Student: The target is an ATP-binding protein from Actinomycetes, or possibly one domain of it: MEVKIGVQHAPREIVLESGQTAEEVEQSVADALAGKAQLLSLTDDKGRKVLVPADRIAYVEIGEPTTRRVGFGAL

The starting design is an 86-residue minibinder: QTIRDLFREAGFRLILHPPDARRGIYWRARRGSTTIEFQIDERNREAILFAGRRVARLSFAKAREVIRELERDEDADPAAILRRFQ

Co-folded model of the target and the binder:
């Protein structure tokens, strides 16, 4: 699962592949954005940690974008 | 299948945003130039959908209908759709 993190005052997003479930990532991000944690801590698919100060998070895109969906064929 | 899953299947990228002056944490769904925002109220099994100035608190069933209409028409105006479901 691809996660993209917009960081305040940073010119580029942080991009990682996470082995965590979407729900696990969503909960970690929600906790950081709600002030329950001072750092967003995510683990990539190689076991490396990505740490972002919660007050520097501008947005988080969770999951791979489905940019090629057109019409109704996916039903 | 969750509301988030349906937006993804309809071709939207989903972005989680920090709270602002109007609301708590919310999702932004973007597809080309189309944007619709939402929050999930799991306790009441409702979604709160935001499009322009329009805000609609809908059951999951109605929210799914909104998303299916968005999927059918890439150029649909989400605010016009929401108006019909209120």
């Amino acid at each position: 699962m691809e996660v993209k993190i917009g960081v305040q005052h940073a010119p580029r997003e942080i991009v990682l592949e996470s082995g965590q479930t979407a729900e696990e990532v969503e909960q970690s991000v929600a906790d950081a954005l709600a002030g329950k944690a001072q750092l967003l801590s995510l683990t990539d698919d190689k076991g490396r940690k990505v740490l972002v100060p919660a007050d520097r998070i501008a947005y988080v895109e969770i999951g791979e974008p489905t940019t090629r969906r057109v019409g109704f064929g996916a039903l | 299948q969750t509301i988030r899953d349906l937006f993804r299947e309809a071709g939207f990228r989903l972005i989680l945003h920090p709270p602002d002056a109007r609301r708590g944490i919310y999702w932004r769904a973007r597809r080309g130039s189309t944007t619709i925002e939402f929050q999930i109220d799991e306790r009441n099994r409702e979604a709160i959908l935001f499009a322009g100035r329009r805000v609609a608190r809908l059951s999951f069933a109605k929210a799914r209908e909104v998303i299916r209409e968005l999927e059918r028409d890439e150029d649909a105006d989400p605010a016009a759709i929401l108006r019909r479901f209120q």

Where do they meet?

Tutor: The binder's first strand pairs with a target strand, Leu14 and Leu16 making backbone hydrogen bonds to the target's Ile62 and Val60. The binder also covers a target helix bearing Glu26, Val29, Ala30, Leu33 and Ala34. All structures and binding changes here are computed, with no experimental confirmation.

Student: What happens in the first trial, binder glycine 11 to serine?

Tutor: Predicted binding is stronger. Neither residue keeps a steady target contact from this loop, so contacts don't explain the gain. Ser11 joins the parent sequence, the best design so far, against which each new mutation is compared.

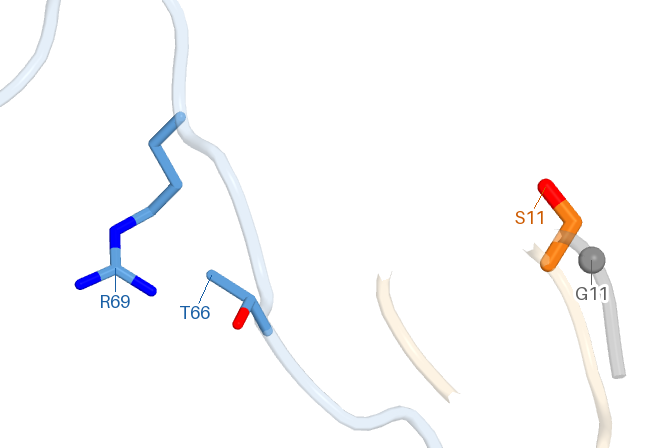
Glycine 11 to serine near the target's Thr66 and Arg69, with the old side chain gray, the new one orange and target residues blue. Throughout, dashed lines are the polar contacts of just the one model drawn; the description keeps to bonds found in a majority of the models.

Student: And isoleucine 25 to phenylalanine, in a loop?

Tutor: That is predicted to bind much more weakly. Ile25 rests against the target's Leu33, while the variant has no reliable placement on the target. The ring may fit poorly against the helix.

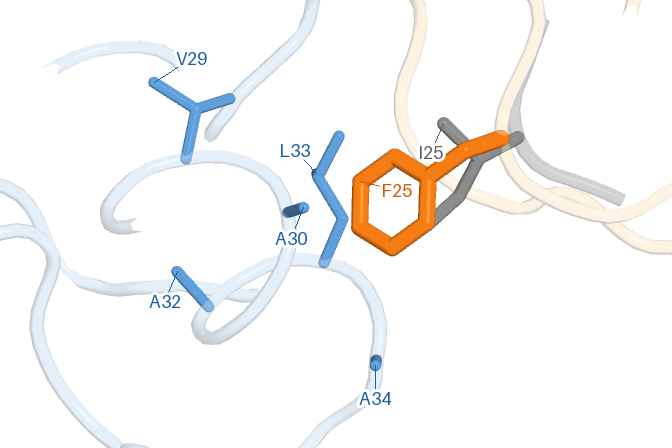
Isoleucine 25 to phenylalanine, overlaid on the parent's pose, near target Ala30, Leu33 and Ala34.

Student: What about leucine 16 to phenylalanine, in the first strand?

Tutor: Predicted binding is far weaker. Leu16 nestles against the target's Val29 and Leu33 while its backbone bonds to Val60. With phenylalanine the docking becomes uncertain, perhaps because extra bulk between helix and strand disturbs that pairing.

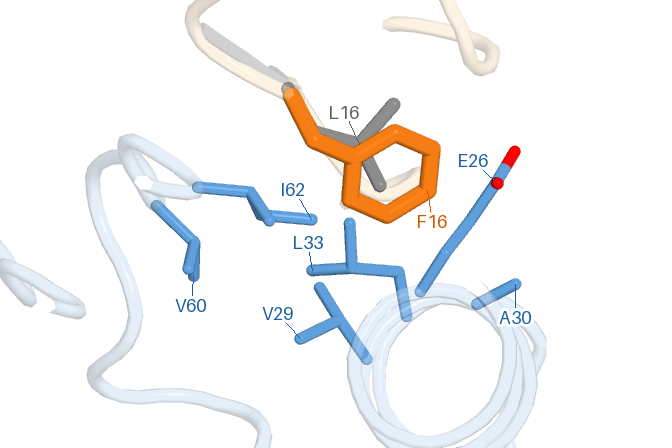
Leucine 16 to phenylalanine, overlaid on the parent's pose, near target Val29, Leu33 and Val60.

Student: Proline 18 to aspartate, in the loop after that strand?

Tutor: The variant is predicted to bind far more weakly. Pro18 lies against the target's Leu33 and Ala58, and no clear binding arrangement survives its replacement. Losing a rigid, nonpolar ring could matter, and a charge suits those neighbors poorly.

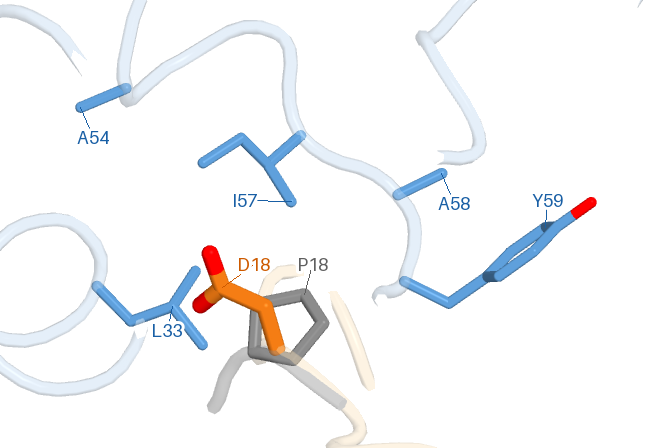
Proline 18 to aspartate, overlaid on the parent's pose, near target Leu33 and Ala58.

Student: How does arginine 8 to alanine fare, in the first helix?

Tutor: Predicted binding is much weaker, and the complex is left unresolved. Arg8 only grazes the target's Ile62 and Gly63, which hardly explains so large a loss.

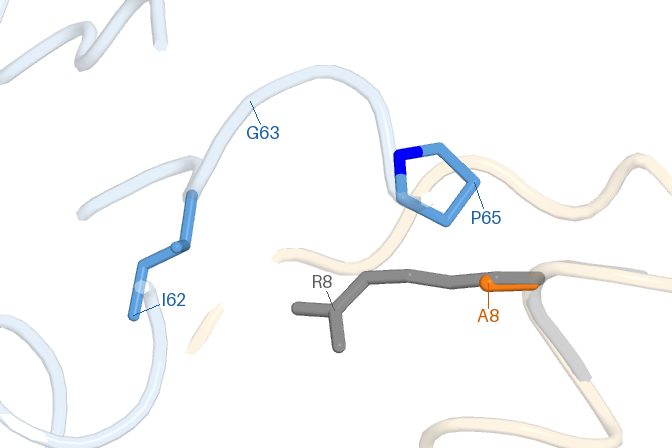
Arginine 8 to alanine, overlaid on the parent's pose, near target Ile62 and Gly63.

Student: And isoleucine 25 to proline?

Tutor: It is predicted to bind much more weakly, with no dependable model of the complex. Since phenylalanine also fares badly, the contact with the target's Leu33 may need isoleucine's shape as well as its hydrophobicity.

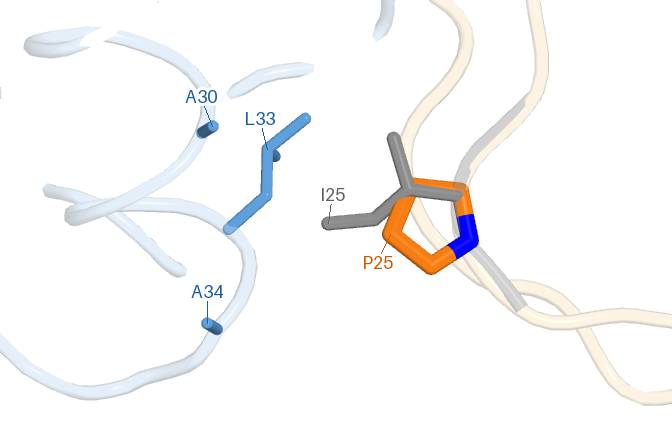
Isoleucine 25 to proline, overlaid on the parent's pose, near target Ala30, Leu33 and Ala34.

Student: What does arginine 8 to valine do?

Tutor: Predicted binding is far weaker, and the binder's position is uncertain. Valine, like alanine, is short and uncharged, so arginine's reach toward the target's Ile62 and Gly63, or its charge, may matter.

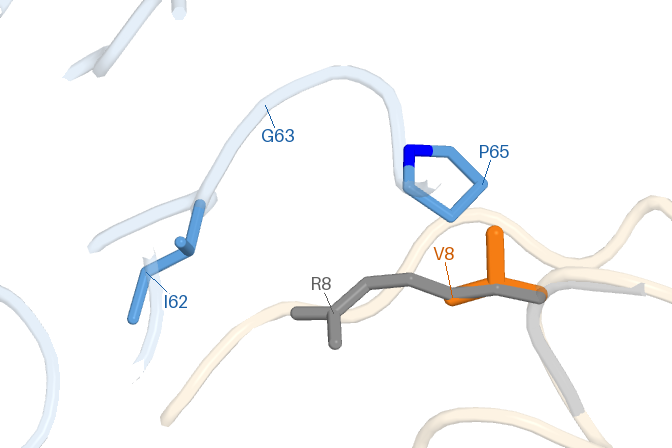
Arginine 8 to valine, overlaid on the parent's pose, near target Ile62 and Gly63.

Student: Proline 18 to threonine?

Tutor: This too is predicted to bind far more weakly, without a settled docking. Threonine is neutral, so charge cannot explain both losses here. Proline's fit against the target's Leu33 and Ala58, or its restraint of the loop, seems likelier.

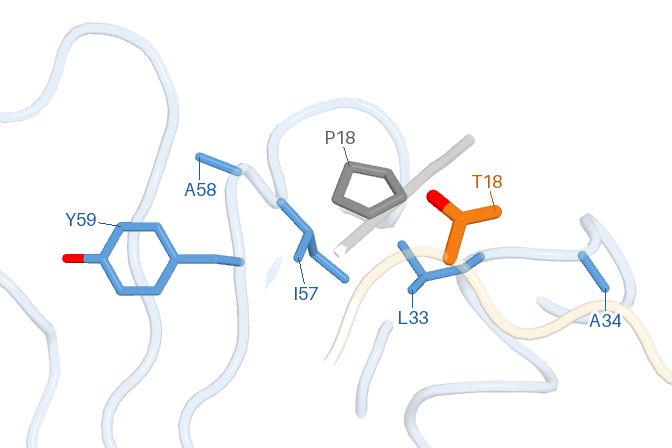
Proline 18 to threonine, overlaid on the parent's pose, near target Leu33 and Ala58.

Student: And its loop neighbor, proline 19 to threonine?

Tutor: Much weaker binding is predicted, and the variant cannot be placed reliably. Pro19 merely brushes the target's Leu33, so its role may be to shape the loop.

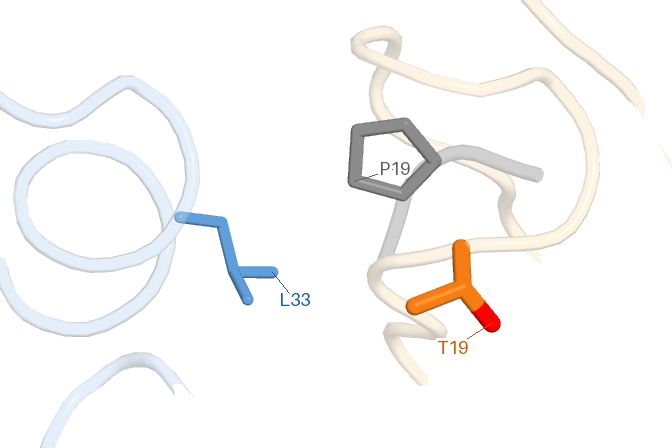
Proline 19 to threonine, with target Leu33.

Student: What about arginine 4 to tyrosine, in the first helix?

Tutor: Predicted binding becomes far weaker. Arg4 lies against the target's Glu26 and forms a salt bridge with it. Neutral tyrosine cannot supply that charge pairing, which may be why no convincing complex emerges.

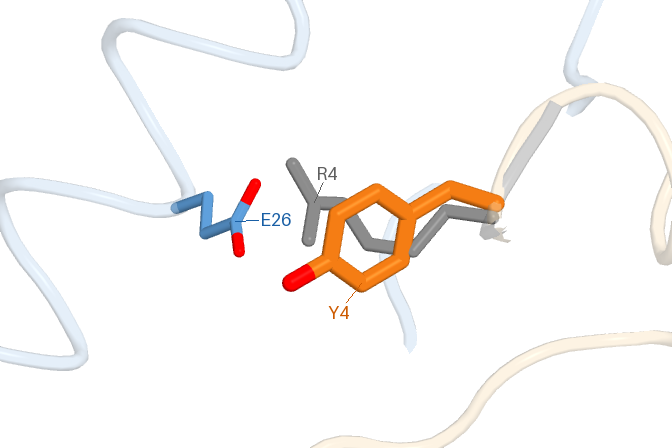
Arginine 4 to tyrosine, overlaid on the parent's pose, with target Glu26.

Student: Leucine 14 to isoleucine, in the first strand?

Tutor: The design is predicted to bind much more weakly, and its docking is unclear. Leu14 engages the target's Ile62 through a backbone hydrogen bond that isoleucine could also make, so contacts don't account for this.

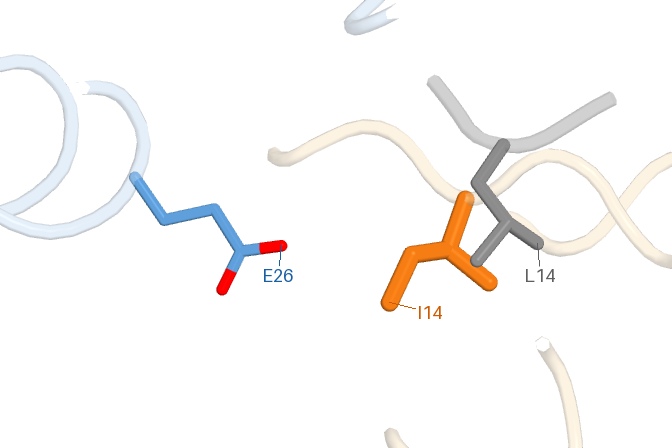
Leucine 14 to isoleucine, with target Glu26.

Student: And leucine 14 to phenylalanine?

Tutor: Predicted binding is again far weaker. With no trustworthy placement, the fate of the bond to the target's Ile62 is unknown. A larger hydrophobic residue seems no substitute either.

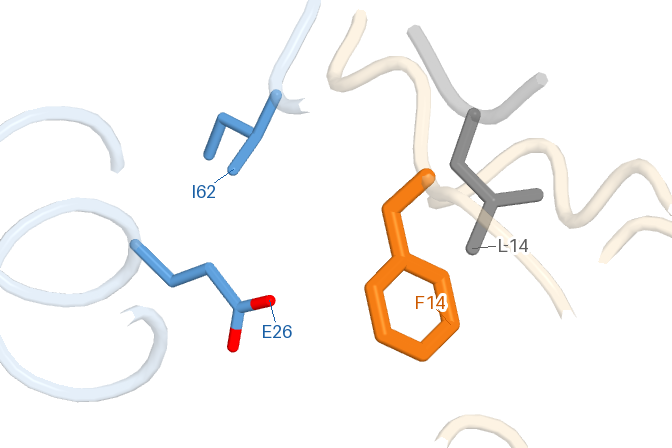
Leucine 14 to phenylalanine, with target Glu26 and Ile62.

Student: What about leucine 14 to valine?

Tutor: It is predicted to bind far more weakly, also without a defined complex. Smaller, equal-sized and larger replacements all lose, suggesting that leucine's particular shape positions the strand, perhaps by packing within the binder.

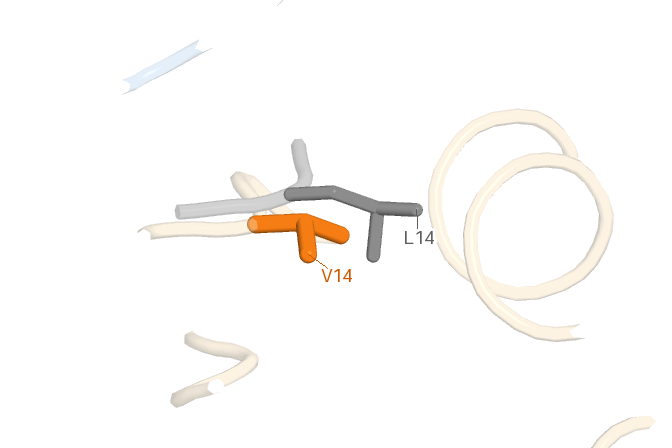
Leucine 14 to valine, with no target residue close enough to draw.

Student: How does histidine 17 to phenylalanine fare, in the same strand?

Tutor: This one is predicted to bind more tightly. His17 only skims the target's Leu33, Ala58 and Tyr59, whereas Phe17 packs against Tyr59. A less polar ring plausibly suits that aromatic neighbor. Phe17 enters the parent sequence alongside Ser11.

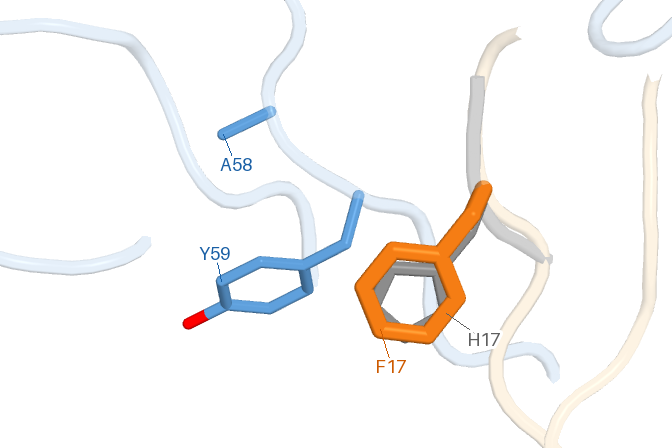
Histidine 17 to phenylalanine, with target Ala58 and Tyr59.

Student: And isoleucine 15 to phenylalanine, two positions back along the strand?

Tutor: Predicted binding is much stronger, and the mutation is carried forward. Both residues lie against the target's Tyr59 and Glu61, so the partners alone don't explain it, though a broad ring may cover them better. The gain comes even as the binder's Arg13 moves near the target's Lys4, a like charge.

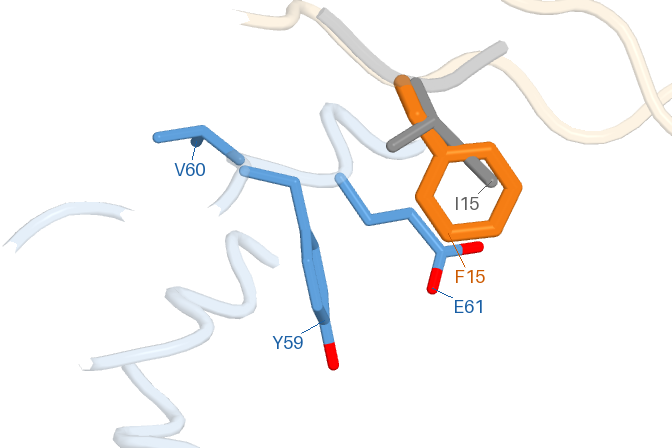
Isoleucine 15 to phenylalanine, with target Tyr59, Val60 and Glu61.

Student: What happens with leucine 16 to tryptophan?

Tutor: Far weaker binding is predicted, with no credible docking. In the current parent sequence, Leu16 fits against the target's Val29, Ala30 and Leu33 and bonds to the Val60 backbone. As with phenylalanine, the space appears too tight for a ring.

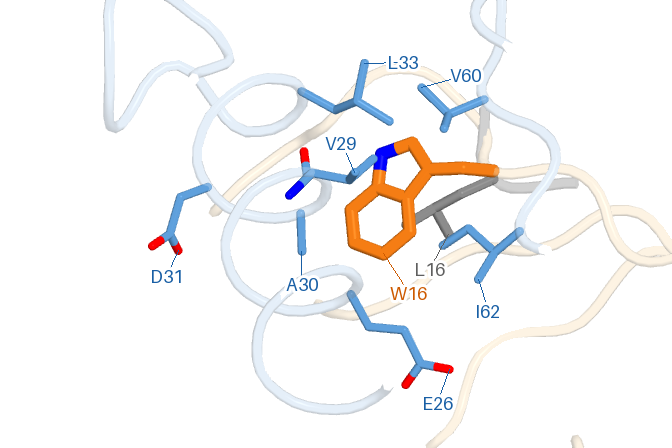
Leucine 16 to tryptophan, overlaid on the parent's pose, near target Val29, Ala30, Leu33 and Val60.

Student: And phenylalanine 17 to tyrosine?

Tutor: Predicted binding is essentially unchanged. Either ring sits against the target's Tyr59, so the hydroxyl apparently adds little. Phe17 stays.

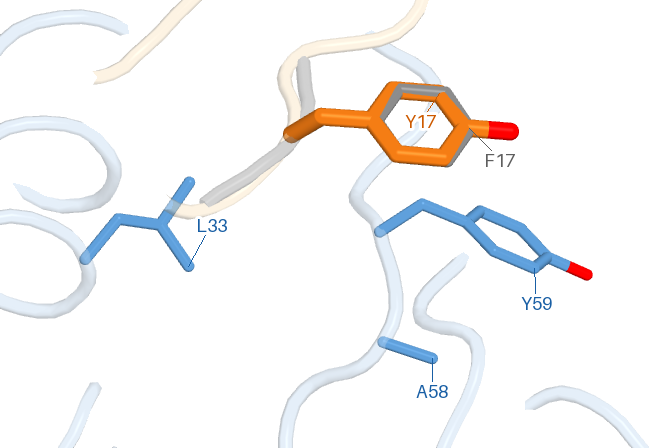
Phenylalanine 17 to tyrosine, with target Leu33, Ala58 and Tyr59.

Student: Which design comes out best?

Tutor: The one carrying Ser11, Phe15 and Phe17. It has a confidently modelled interface and is predicted to bind much more tightly than the starting design: QTIRDLFREASFRLFLFPPDARRGIYWRARRGSTTIEFQIDERNREAILFAGRRVARLSFAKAREVIRELERDEDADPAAILRRFQ

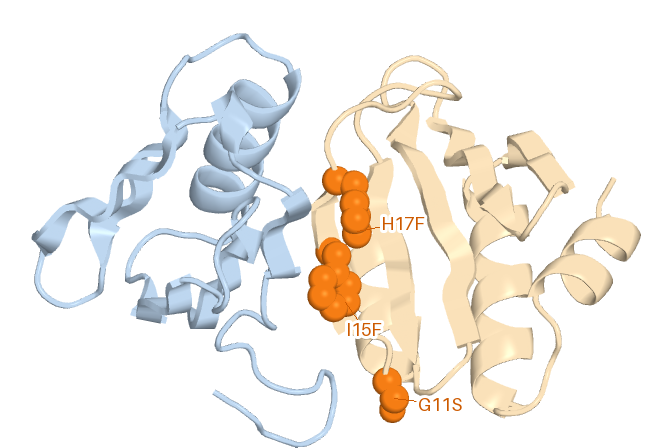
The final complex, target pale blue and binder pale orange, with side chains that differ from the start as orange spheres.

Student: So what does this target want from a binder?

Tutor: The predictions favor a strand paired with the target's Val60 and Ile62, keeping leucine at binder positions 14 and 16. Aromatic rings suit the face meeting the target's Tyr59: phenylalanine at 15, and phenylalanine or tyrosine at 17. Against the target's helix, they favor the binder's Leu16, Pro18 and Ile25, with Pro19 retained in the loop. Serine is preferred to glycine at 11, for unclear reasons.

Arginines complete the modelled interface: Arg4 pairs with the target's Glu26, and in the final design Arg8 hydrogen-bonds to the Ile62 backbone and lies against Glu64. Arg13's salt bridge to the target's Glu61 and Trp27's packing against Glu26 and Ile62 persist, though no trial varies those binder residues.

The predictions argue against aromatic bulk at binder positions 16 and 25, proline at 25, and replacing Leu14, Pro18, Pro19, Arg4 or Arg8.